Redesigning a minibinder against a DsrE/DsrF-like protein

The target is a bacterial DsrE/DsrF-like domain containing protein.

Target sequence: MNKLFVLWKTDNLIDIEQMVIPYIHHSKKMGWWDEIEVMIWGASQKVVANNFSIKVDIEAMKHDGIKFNACKSCSDNLCVSNELSALGVDVVYTGEILTDRLQSDEYKVITF

Starting minibinder, 64 residues: GYVFEVKNYSGKTLTEEEVKELIESPDAEVYMLREGNNLAIKIIYTDPKTGEEETWTVRIELPQ

Backbone model:
């Protein structure tokens, strides 16, 4: 079983639109990964909260079975927790989750 | 009218009529998100001959 964990921190719209979202979505649709989990942590949260096209990208990826969570401490500080929750992103404390995925033999981990 | 915007990763655009044709295509996957008066439509078209995908995002701001 091939599992990908993505730590998505970048707020660079060019990279998000041309690489981050297309790779995550396409690789899941093609079956290259059986599971993809995306953690939205950092400046990326503001981009998601403020960009309607990126919100629809996340909705499309969720429809195709990609899981999303977000750092609650970060989202509370940025005042975007409601926006992320409204997208169905699981807003939780993420430090132990990230540590588990990094230490796990079950996941490949990439940071964007 | 209302706001009608089309975005493609390559910078290409489509008319409203062309968007309607794409949405109705059997080779298109269509996703929608509505937030108040804003409607976003993501269209993933797969060319049936080559298998290549092309993606558009359409944003419509409704007057009501």

Nothing here was tested at the bench: the structures and every effect on binding come from a model's predictions.

1. Step 1 changed two binder residues in the starting design, the first lead: Y to F at position 31, on strand 2, and A to L at position 40, on strand 3. The pair scored below the lead, which stayed as it was. Y31 had rested against the target's A60 and H63 and hydrogen-bonded to its D64, while A40 had touched F52 and V56. Neither new side chain was placed reliably. F lacks the hydroxyl of Y, so losing the bond to D64 probably contributed, though A40L may share the blame.

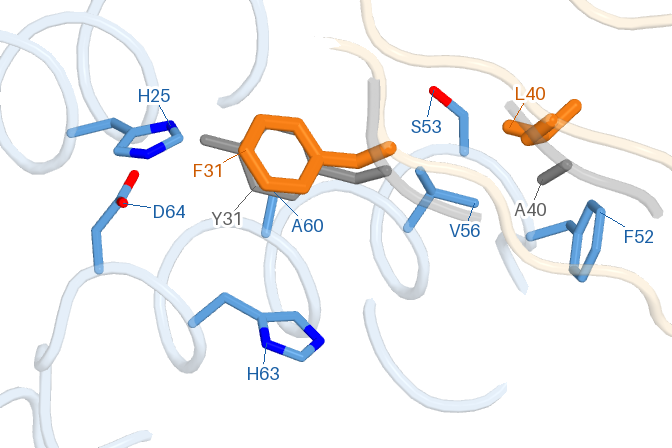
Close-up of Y31F and A40L near the target's F52, V56, A60, H63 and D64, with the old side chains gray, the new ones orange and the target's residues blue. Here and below, any dashes link polar atoms that lie close in one sampled model; only those that persist from model to model count as bonds in the text.

2. Step 2 put F in place of L at position 33, on strand 2, and Y in place of R at position 59, on strand 4. Computed binding went down, and both edits were dropped. L33 had been in contact with the target's F52, K55 and V56, whereas R59 had no lasting contact with the target. The model could not settle either replacement. F is bulkier than L, which may have suited this spot less well, but the test did not separate the two edits.

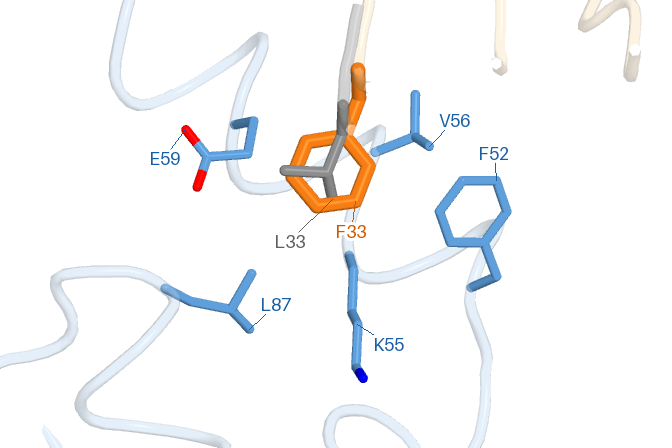
Close-up of L33F with the target's F52, K55, V56, E59 and L87.

3. Step 3 replaced Y with Q at position 9, on strand 1, and N with S at position 38, on strand 3. The score was essentially level with the lead's, and the starting design was kept. Y9 had leaned on the target's Q18 and N38 on its F52; the positions of Q9 and S38 were both uncertain. These first contacts were modest, which may be why changing them cost so little.

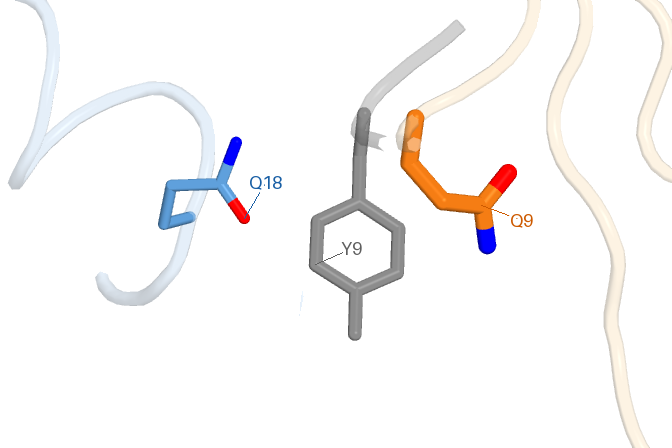
Close-up of Y9Q beside the target's Q18.

4. Step 4 changed S to D at position 25, in a loop, and N to R at position 38. This version was superior by the score and became the current lead. D25 touched nothing on the target, as S25 had not. R38 kept the contact with the target's F52 but brought its positive charge close to K55, also positive. That proximity should count against the edit, so the contacts do not explain the gain.

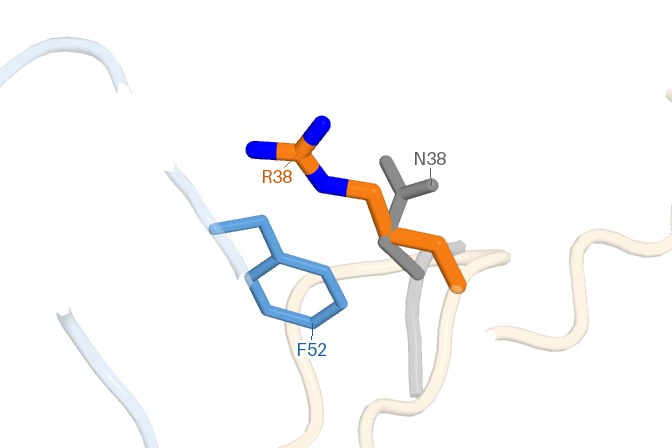
Close-up of N38R beside the target's F52.

5. Step 5 shortened two side chains, E to D at position 35, on strand 2, and L to V at position 39, on strand 3. The result was inferior by the score, so the lead did not change. E35 had formed a salt bridge with the target's K55 and lain against F52, with the like-charged E83 nearby; L39 had only grazed F52. Neither new residue had a dependable position. D carries the same charge as E on a shorter side chain, so it may have reached K55 less well, although L39V could also have done harm.

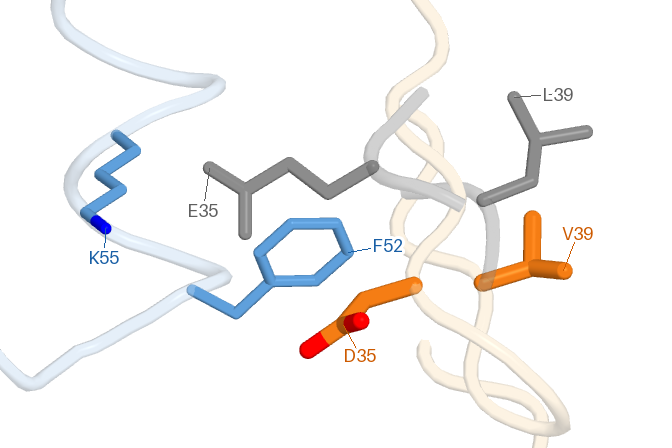
Close-up of E35D and L39V with the target's F52 and K55.

6. Step 6 introduced M for A at position 40 and F for L at position 62, in a loop near the end of the chain. Computed binding went down, and neither edit was carried forward. A40 had touched the target's F52 and V56, while L62 had no steady partner there. Both new side chains were left without a trustworthy placement, and the contacts do not show which edit was responsible.

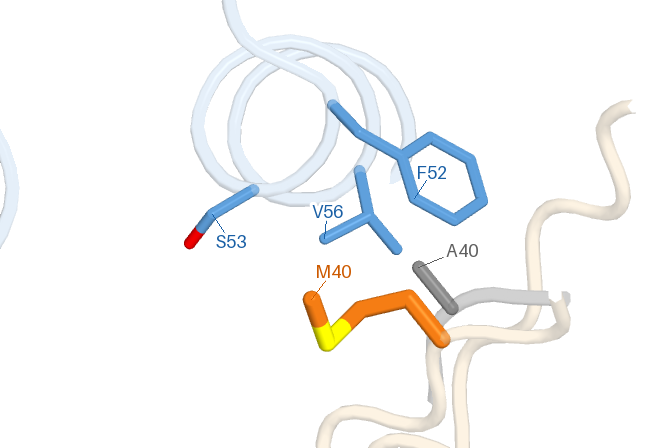
Close-up of A40M with the target's F52, S53 and V56.

7. Step 7 returned position 25 from D to S and placed Y at position 40 instead of A. The design scored far below the current lead and was set aside. Residue 25 had no contact to lose, but A40 had its place against the target's F52 and V56, and the model was unsure where Y40 would go. The large, rigid ring of Y may have been hard to fit there, though the change at position 25 was tested with it.

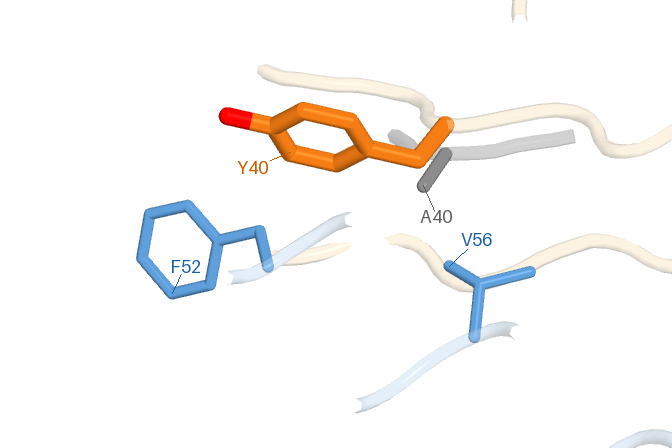
Close-up of A40Y with the target's F52 and V56.

8. Step 8 exchanged Y for R at position 9 and K for E at position 49, in a loop. Computed binding went up, and both edits entered the current lead. In the lead, the side chain of Y9 had hydrogen-bonded to the backbone of the target's E17 and lain against E17 and Q18. R9 lay against Q18 and P22, while residue 49 made no steady contact before or after. A positive charge close to the acidic E17 probably helped, and neutral Q at this position had brought no gain.

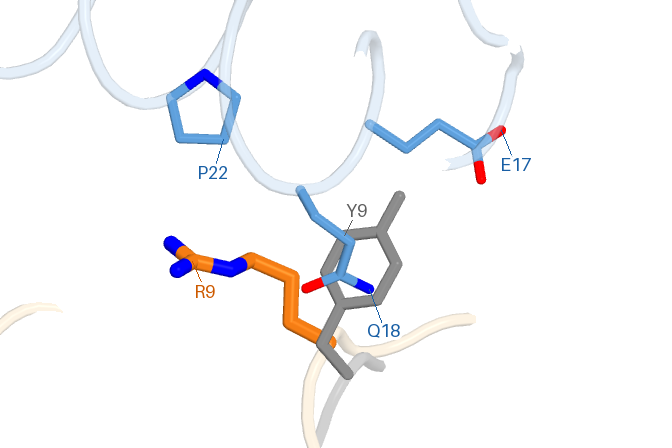
Close-up of Y9R with the target's E17, Q18 and P22.

9. Step 9 changed T to L at position 13, in a loop, and the binder's own E to Q at position 17, on helix 1. This pair scored below the lead, which was retained. Neither position had a steady contact with the target in either version. The contacts therefore offer no explanation; any effect would have to come from elsewhere, perhaps from the binder's own fold.

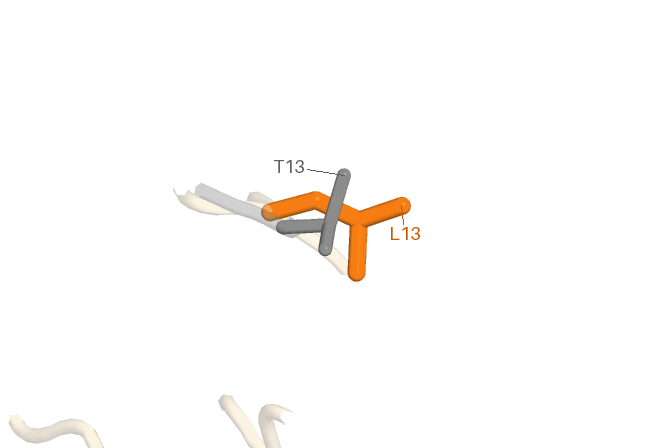
Close-up of T13L, with no target residue close enough to be drawn.

10. Step 10 combined V to T at position 3, on strand 1, with A to M at position 40. The outcome was far inferior by the score, and the lead stood. V3 had not touched the target, while A40 still met its F52 and V56. Neither T3 nor M40 could be positioned with confidence. T is more polar than V, which may not have suited position 3, but the contacts cannot divide the loss between the two edits.

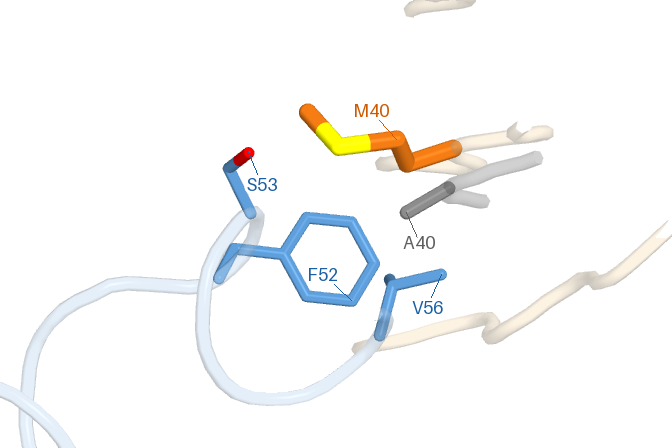
Close-up of A40M with the target's F52, S53 and V56.

11. Step 11 swapped L for I at position 39 and I for L at position 44, both on strand 3. Computed binding fell sharply, and the lead was left unchanged. L39 had made only slight contact with the target's F52, and I44 only slight contact with H25 and K29. Both replacements lacked a reliable position. The swaps preserved size and greasiness and altered only shape, so such light contacts hardly account for so large a drop.

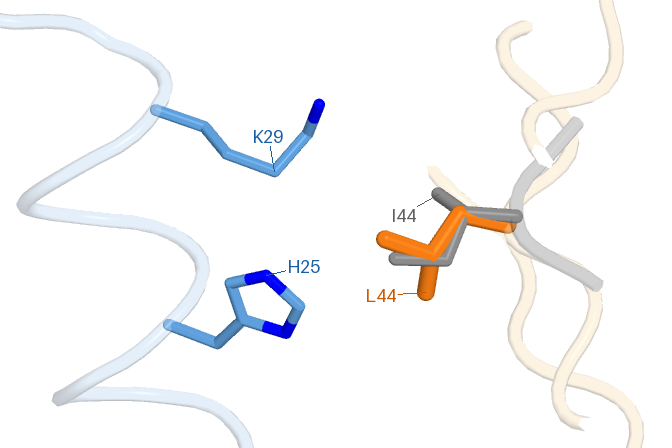
Close-up of I44L with the target's H25 and K29.

12. Step 12 tested M for L at position 33 together with V for L at position 39. It scored far below the current lead, and neither edit was kept. L33 had covered part of the target's F52, K55 and V56, with L39 just touching F52; the model placed neither new side chain securely. M is greasy like L but more flexible, so it may have held this patch less firmly. The change at position 39 leaves that uncertain.

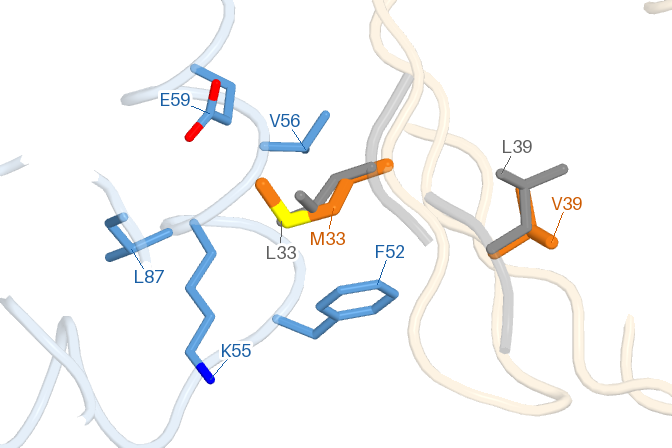
Close-up of L33M and L39V with the target's F52, K55, V56, E59 and L87.

13. Step 13 made Y into F at position 31 and R into F at position 38. Computed binding dropped by a wide margin, and the lead was preserved. Y31 now rested against the target's H25, A60, H63 and D64, and still hydrogen-bonded to D64; R38 lay on F52 near K55. Both new F side chains were poorly resolved by the model. The missing hydroxyl at position 31 is again a likely part of the loss, but R38F was changed alongside it.

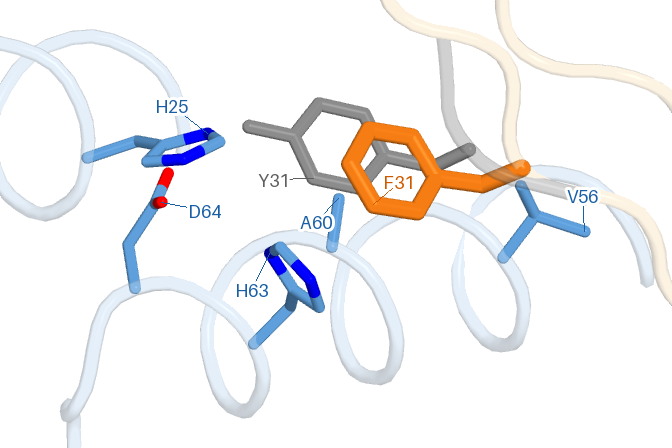
Close-up of Y31F with the target's H25, V56, A60, H63 and D64.

14. Step 14 paired A to M at position 40 with E to F at position 54, on strand 4. The design scored above the lead and replaced it. M40 kept the contacts with the target's F52 and V56 and added S53, while residue 54 touched nothing on the target in either form. Elsewhere, R9 gave up P22 for a salt bridge with D57, and R38 was no longer crowded by K55. The longer, greasy M probably covered more of the F52 patch. Still, the same M40 had lost beside other partners, so E54F may have mattered too.

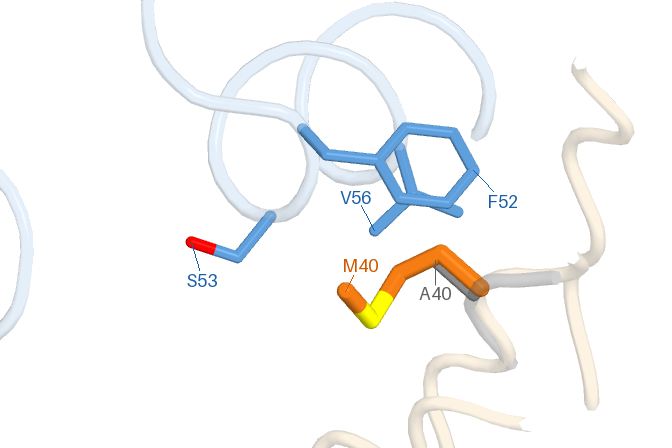
Close-up of A40M with the target's F52, S53 and V56.

15. Step 15 placed P at position 8, on strand 1, where N had been, and S at position 15, in a loop, where T had been. This version was superior by the score and became the current lead. Neither residue had a steady contact with the target before or after the change, so the contacts do not explain the improvement.

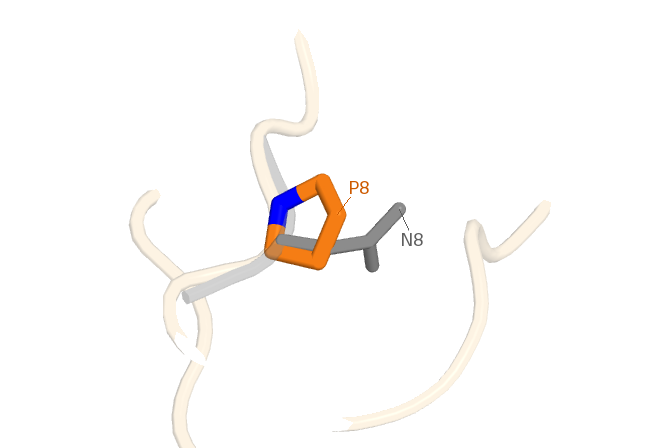
Close-up of N8P, with no target residue close enough to be drawn.

16. Step 16 turned Y into N at position 31 and E into R at position 53, on strand 4. The score fell far below the lead's, and both edits were rejected. Y31 had its contacts with the target's H25, A60, H63 and D64, while E53 had hydrogen-bonded to H26 and formed a salt bridge with K29. Neither replacement had a clear position. N lacks the aromatic ring of Y, and R puts a positive charge where E had faced the positive K29; either change could plausibly have hurt.

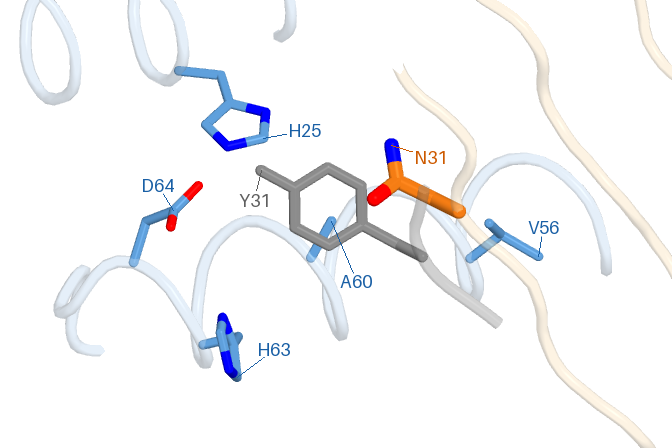
Close-up of Y31N with the target's H25, V56, A60, H63 and D64.

The best design overall was the lead from step 15, which scored far above the starting design. It carries N8P, Y9R, T15S, S25D, N38R, A40M, K49E and E54F.

Final sequence: GYVFEVKPRSGKTLSEEEVKELIEDPDAEVYMLREGNRLMIKIIYTDPETGEEFTWTVRIELPQ

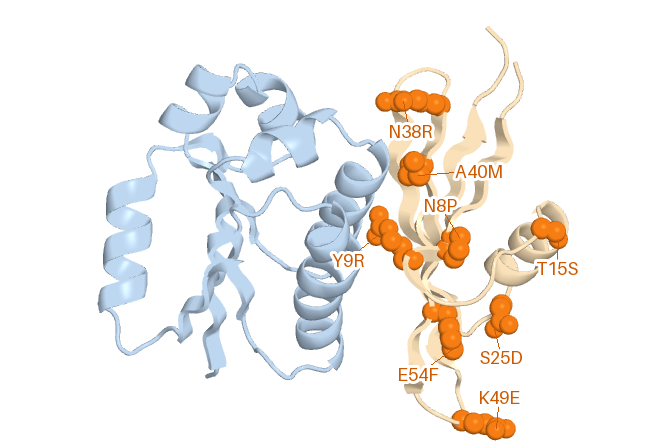
The whole final complex, with the target in pale blue, the binder in pale orange and the side chains that differ from the start as orange spheres.

The predictions favor a binder that meets this target with a greasy center and matched charges around it. At the center, the target's F52 and V56 call for hydrophobic side chains. L served best at position 33, where designs with F or M scored lower, though always with a second edit. M at position 40 extended the contact to S53, but it succeeded only alongside E54F; designs with L or Y there lost.

Around that center, charge should be opposite to the target's. R9 pairs with E17 and D57, and K42 with D57. E29 and E53 pair with K29, and E35 with K55. Of these acids, E35 and E53 were tested, and designs with D35 or R53 scored lower. R38 rests on F52 and belongs to the best design, although its nearness to K55 at first makes the reason unclear.

Position 31 favors Y, whose ring lies among H25, A60 and H63 and which hydrogen-bonds to D64. Every design with F or N there lost, each time with another edit present.

The predictions advise against removing that Y, shortening or reversing the acids that face K55 and K29, and assuming that a similar greasy residue will do at positions 33 or 39. Residues that never touch the target also deserve care, since changes there accompanied both gains and losses that the contacts cannot explain.